Minibinder mutations at a helical site on a GSCFA domain-containing protein

The site on this GSCFA domain-containing protein from Flavobacteriales posed a mixed chemical problem. One helix displayed acidic, polar and hydrophobic side chains in succession, beside a loop bearing aromatic rings, and a 64-residue minibinder had to accommodate them all. All structures and binding effects described here were computed, not measured.

Target sequence: MKFRTEVNLTPSSKKIEITDQVFSIGSCFASEMSNRLSEGQIRCLNNPFGTLFNPFSIANALEKIVHSEYYHEKDLVNHRGYYLSLDHHTSFDGVSETTTLDKINTELANAHLFLKNTSWVIITLGTSFIYEYLPTGQKVANCHKMPNTLFNKRMLSDEEVQTYIKKAIELINQHSLNTVNILFTVSPVRHTKDGMIENQLSKSRLINALHQVVAIYPNAHYLPIYEILMDDLRDYRFYKSDLIHPNEQAIDYIFDKFIKAYCTEDTQKFIIDNQKIISALKHRPIHTEHLDYLKFTENIKQKIKEQQAKVNFKIFSNF

Starting binder sequence: SSRFSSDMTSRELLEALAEILIEKGIYLNNREVVRKYYRLARAVQDGEVSSASAADMIEELERQ

The binder's first helix and the following loop met the target's Leu113 and Phe114, while its second helix ran past the target's Asp102 to Leu113 and reached the loop around Tyr70. Each candidate was made from, and compared with, the best design so far, called the working design. Mutations always refer to the binder.

1. R31Y+Y37P+R39H+R42Q altered the second helix. Arg31 had formed a salt bridge with the target's Glu107, Tyr37 had rested on Ala109 and Leu113, Arg39 had paired with Asp102, and Arg42 had engaged Tyr71, His72 and Glu73. Predicted affinity was far lower, and the candidate was dropped. No reliable binding arrangement emerged. Proline probably disrupted the helix, though the loss of charged partners could also have contributed.

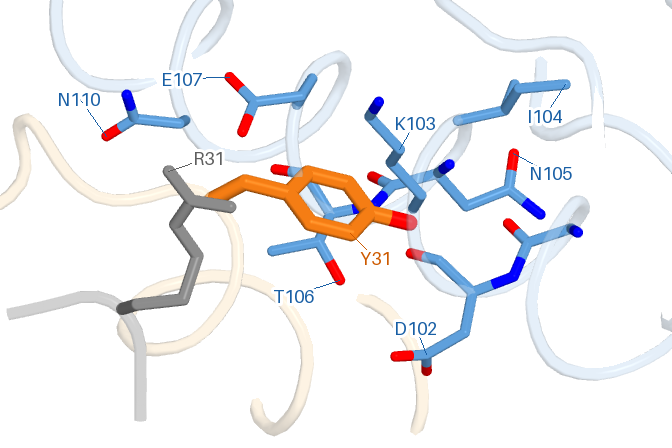
R31Y is overlaid on the earlier pose near the target's Thr106 and Glu107, with the old side chain gray, the new one orange and target residues blue. Only one of the repeated predictions is pictured each time, with dashes for its possible hydrogen bonds; a bond that most other predictions lack is treated as absent in the text.

2. R31E+R35K+Y38F+Q45M changed the partners of the target's Glu107 (Arg31), Asp102 (Arg35), Tyr70 and Asn105 (Tyr38), and Ser68 and Tyr70 (Gln45). The modelled interaction got much weaker, so the starting design stayed. Both mutated salt bridges disappeared, and Glu31 may have been repelled by the target's Glu107. Phe38 kept its packing but lacked the hydroxyl to hydrogen-bond with Asn105, while Met45 only grazed the target loop. These polar losses plausibly added up.

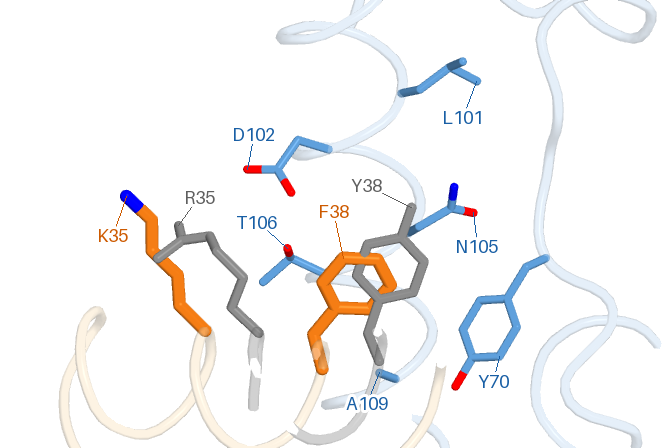
Y38F and R35K are shown with the target's Tyr70, Asp102, Asn105 and Thr106.

3. Q45N+D46T lay at the end of the second helix. Gln45 had hydrogen-bonded to the backbone of the target's Ser68 and leaned on Tyr70, whereas Asp46 had only brushed His72. The pair was predicted to impair binding and was discarded. Neither new residue kept a steady contact, and the binder's Arg42 stopped packing against His72. Asparagine carries the same amide as glutamine but is a methylene shorter, so it probably could not reach.

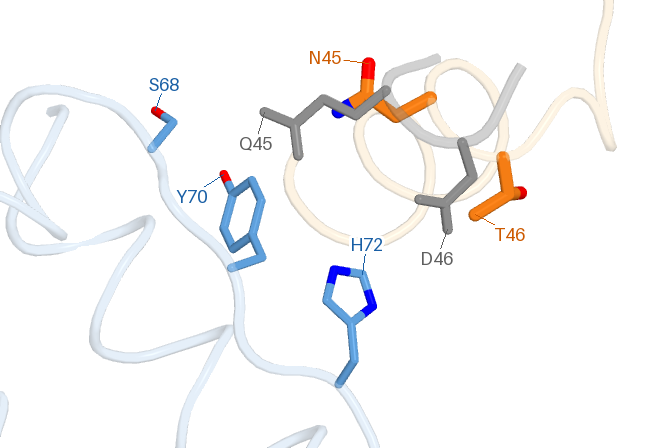
Q45N and D46T appear beside the target's Ser68, Tyr70 and His72.

4. E15S+Y27A replaced Glu15, which had no stable target contact, and the loop residue Tyr27, which covered the target's Leu113 and Phe114. These mutations were expected to reduce affinity sharply and were not kept. The binder no longer adopted a dependable pose. Removing a broad ring from a hydrophobic patch was the likelier cause, although it was not tested alone.

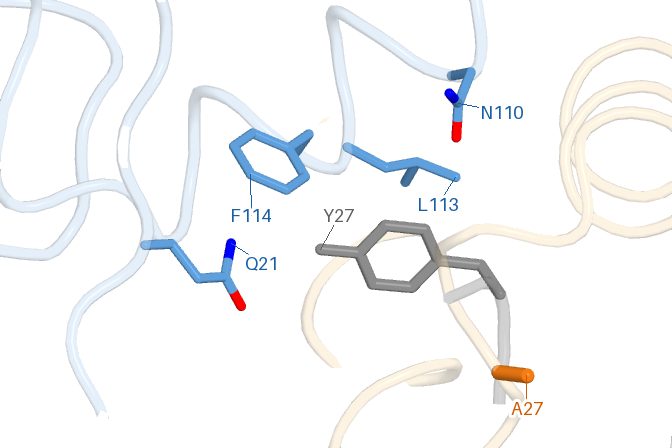
Y27A is superimposed on the earlier pose near the target's Leu113 and Phe114.

5. S5R+R11K+E15D+L17M changed one residue in the opening loop and three in the first helix, none in steady contact with the target. Predicted affinity was higher, and this became the working design. Asp15 lightly touched the target's Lys116, while the other new residues stayed clear. Charge attraction or effects on the binder's own fold were possible, but the contacts did not explain the gain.

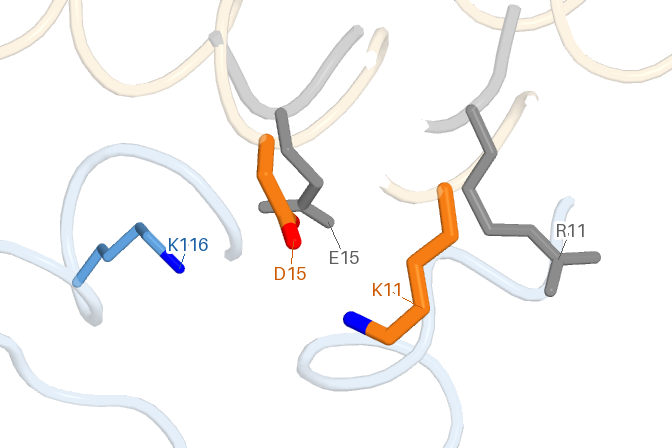
E15D and R11K are shown with the target's Lys116.

6. S10N+I22R affected the first helix, where Ser10 had no lasting contact and Ile22 nestled against the target's Leu113, Lys116 and Asn117. The modelled interaction got far weaker, and both mutations were set aside. Asn10 remained away from the target. Arg22 hydrogen-bonded to Asn117 and reached Leu177, but left Leu113 and Lys116. A new hydrogen bond apparently could not repay the lost nonpolar packing and the placement of a positive charge near a lysine.

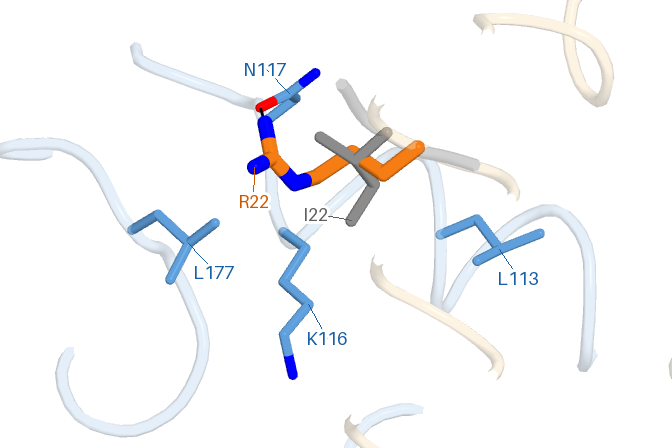
I22R is drawn among the target's Leu113, Lys116, Asn117 and Leu177.

7. V33D+R39H+R42V+Q45A fell along the second helix. Val33 had made no steady contact, Arg39 had paired with the target's Asp102, Arg42 had hydrogen-bonded to and packed against His72, and Gln45 had held Ser68 and Tyr70. The set was predicted to impair binding severely and was rejected. His39 only skimmed Asp102. Val42 and Ala45 both lay against Tyr70, but neither side chain could hydrogen-bond, which probably loosened the hold on the target loop. Farther away, the binder's Tyr27 lost Leu113 and its Leu28 lost Phe114.

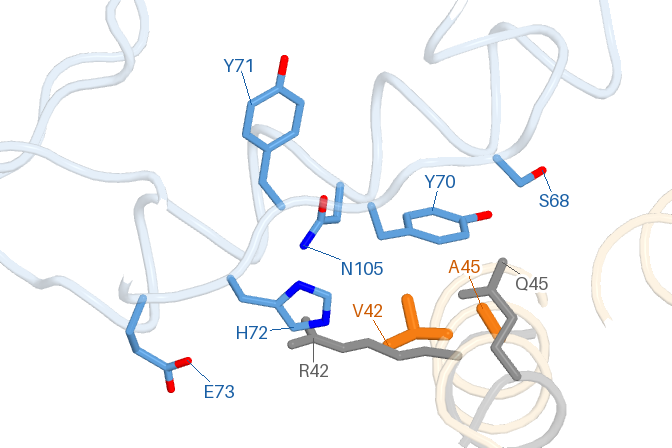
R42V and Q45A face the target's Ser68, Tyr70, Tyr71 and His72.

8. L21F+Y27E+R39K+Q45D spanned the interface. Leu21 and Tyr27 had shared the target's Leu113, with Tyr27 also on Phe114, while Arg39 bound Asp102 and Gln45 met Ser68 and Tyr70. Predicted affinity was much lower, leaving the working design unchanged. The binder shifted: Glu27 had no stable partner, and Phe21 and Asp45 made only marginal contact. Lys39 preserved the salt bridge. As with alanine at position 27, uncovering the hydrophobic patch was a likely cost, here compounded by a carboxylate that prefers water.

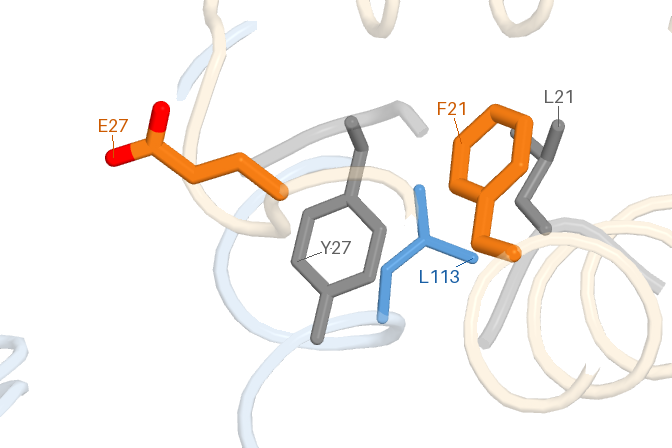
Y27E and L21F are shown near the target's Leu113, with the old binder laid onto the new pose.

9. L28I+V34E+R35K+Y38N involved Leu28, on the target's Phe114; Val34, among Thr106, Ala109 and Asn110; Arg35, paired with Asp102; and Tyr38, against Tyr70 and Asn105. A large reduction in affinity was expected, and the candidate went no further. No trustworthy complex was obtained. Glutamate probably fitted poorly in the snug space valine had occupied, and asparagine could hardly replace a ring bridging the target's helix and loop, but the individual effects were unresolved.

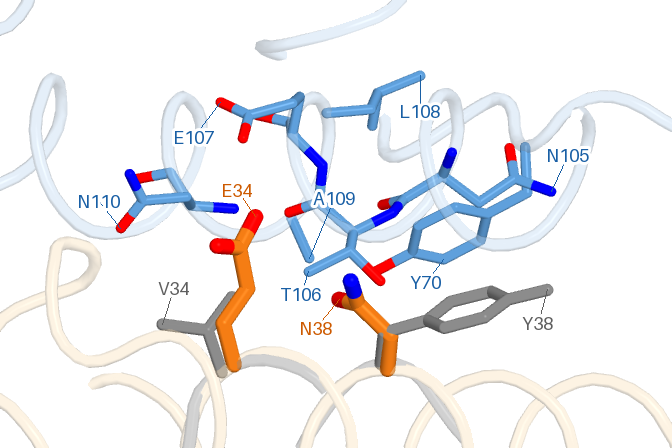
Y38N and V34E are placed on the earlier pose by the target's Tyr70, Asn105, Thr106, Ala109 and Asn110.

10. L14G+N29D replaced Leu14, a first-helix residue without steady target contact, and Asn29, a loop residue that grazed the target's Ser317. Predicted affinity was essentially unchanged, so the working design was retained. In a shifted pose, the Gly14 backbone hydrogen-bonded to the target's His112 and Asp29 to Asn110. Meanwhile the binder's Ile22 lost Asn117, Tyr27 lost Phe114, and Val34 lost Thr106. The new polar contacts seemed to offset the lost packing.

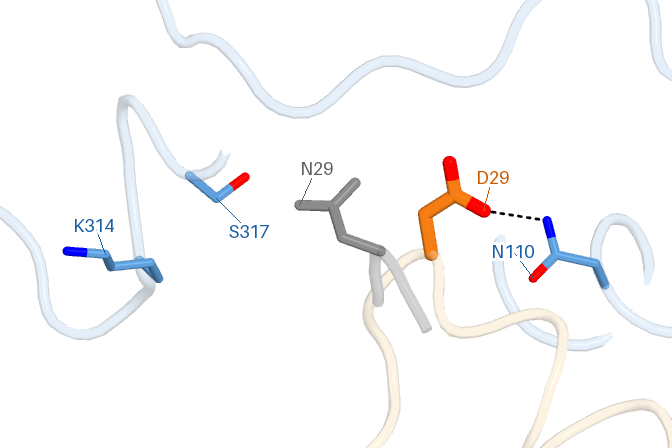
N29D is shown with the target's Asn110, Lys314 and Ser317.

11. A18Q+L21V+Y37F+R39K touched the first and second helices. Ala18 had brushed the target's His112 and Leu113, Leu21 had rested on Leu113, Tyr37 on Ala109 and Leu113, and Arg39 had paired with Asp102. The modelled interaction got weaker, and the mutations were not adopted. Gln18 gained a hydrogen bond to His112, Val21 still met Leu113, and Lys39 kept the salt bridge. However, Phe37 lost Ala109, and the binder's Tyr38 switched its hydrogen bond from Asn105 to Asp102. The smaller side chains may have seated the second helix less well.

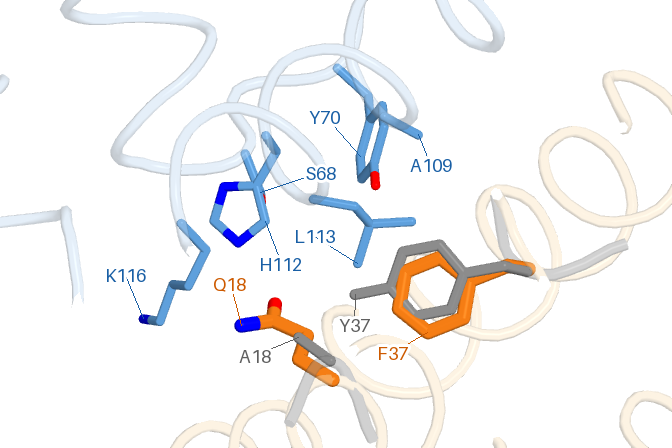
A18Q and Y37F appear near the target's Ala109, His112 and Leu113.

12. A18I+I22F+A41V+Q45R enlarged side chains at both ends of the interface. Ala18 had lain near the target's His112 and Leu113, Ile22 against Leu113, Lys116 and Asn117, and Ala41 and Gln45 against Tyr70, with Gln45 also bonded to Ser68. Predicted affinity was far lower, and the working design stood. The model found no settled placement for the binder. Crowding was a reasonable inference, though no single clash could be identified.

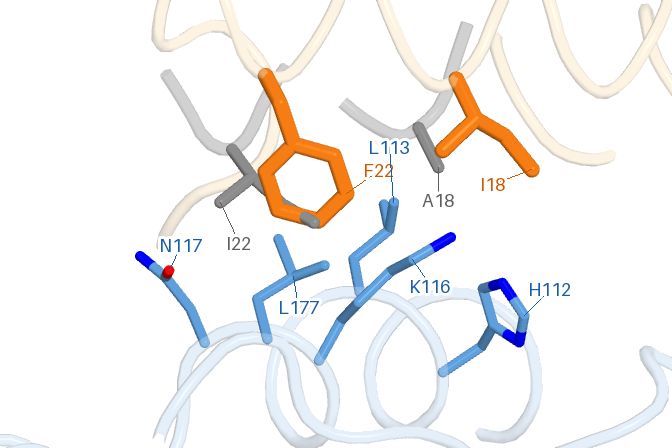
I22F and A18I are overlaid on the earlier pose beside the target's His112, Leu113, Lys116 and Asn117.

13. R39H+S51P replaced Arg39, the salt-bridge partner of the target's Asp102, and Ser51, a third-helix residue without steady target contact. This pair was expected to enhance affinity and was carried into the working design. His39 hydrogen-bonded to Asp102, while Pro51 stayed off the interface. Proline can stabilize the start of a helix, but neither mutation could be credited alone. R39H had also appeared in candidates 1 and 7, whose predicted losses may therefore have come from the accompanying mutations.

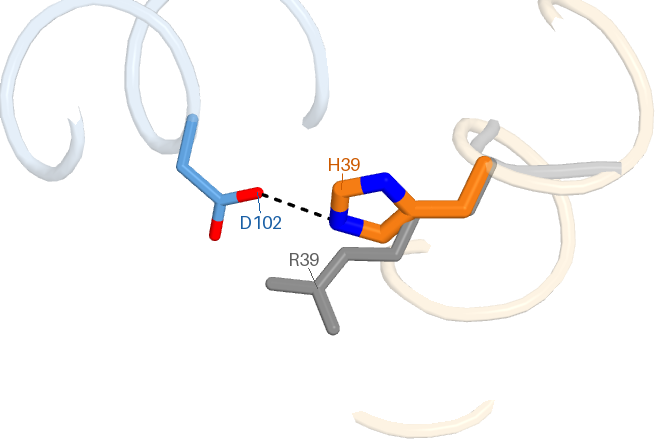
R39H is shown beside the target's Asp102.

14. L28P+R31K changed Leu28, which lay against the target's Arg43 and Phe114, and Arg31, which paired with Glu107. The combination was predicted to impair binding and was left out. Pro28 kept Phe114 but lost Arg43, and Lys31 found no steady partner despite its positive charge. The binder's Ile22 also left Leu113, and His39 lost its hydrogen bond. Lysine's shorter reach and proline's constraint on the loop could each have contributed.

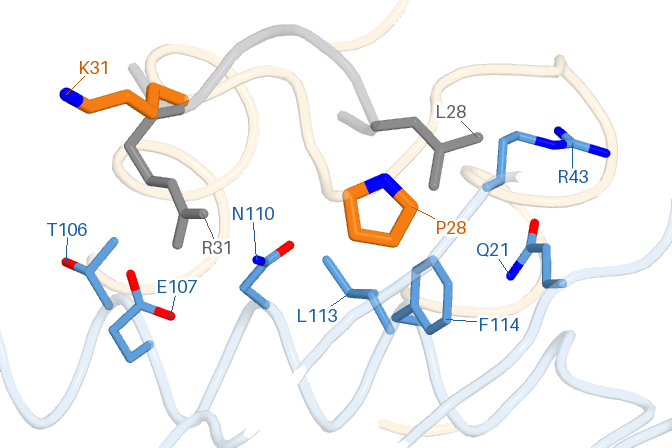
L28P and R31K are drawn with the target's Arg43, Glu107 and Phe114.

The best design overall was candidate 13, carrying S5R+R11K+E15D+L17M+R39H+S51P. Its predicted affinity was far higher than that of the start, and its interface was modelled with confidence.

Final binder sequence: SSRFRSDMTSKELLDAMAEILIEKGIYLNNREVVRKYYHLARAVQDGEVSPASAADMIEELERQ

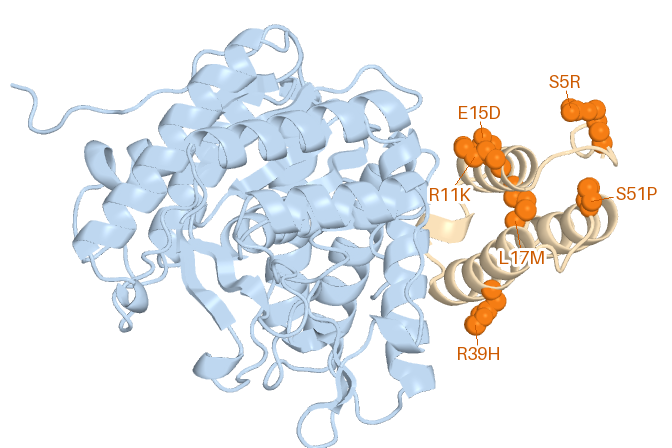
The final complex shows the target in pale blue and the binder in pale orange, with side chains that differ from the start as orange spheres.

The predictions favored nonpolar cover for the target's Leu113 and Phe114, supplied by the binder's Ile22, Tyr27, Leu28 and Tyr37, with compact Val34 against Thr106, Ala109 and Asn110. At the acidic end, they favored Arg31 for Glu107, and Arg35 with a hydrogen-bonding His39 for Asp102, where a salt bridge from position 39 was dispensable. Around the target's Tyr70, they favored Tyr38 for its ring and its hydrogen bond to Asn105, a small Ala41, and the long donors Arg42 and Gln45 to reach His72 and the loop backbone.

The predictions disfavored candidates that put charge at binder positions 22, 27 or 34, proline within the second helix, or extra bulk at close contacts, as well as every candidate that replaced Arg31, Arg42 or Gln45. Because mutations came in groups, these preferences remained inferences. Both predicted gains left the central packing residues intact and mostly changed positions outside the interface.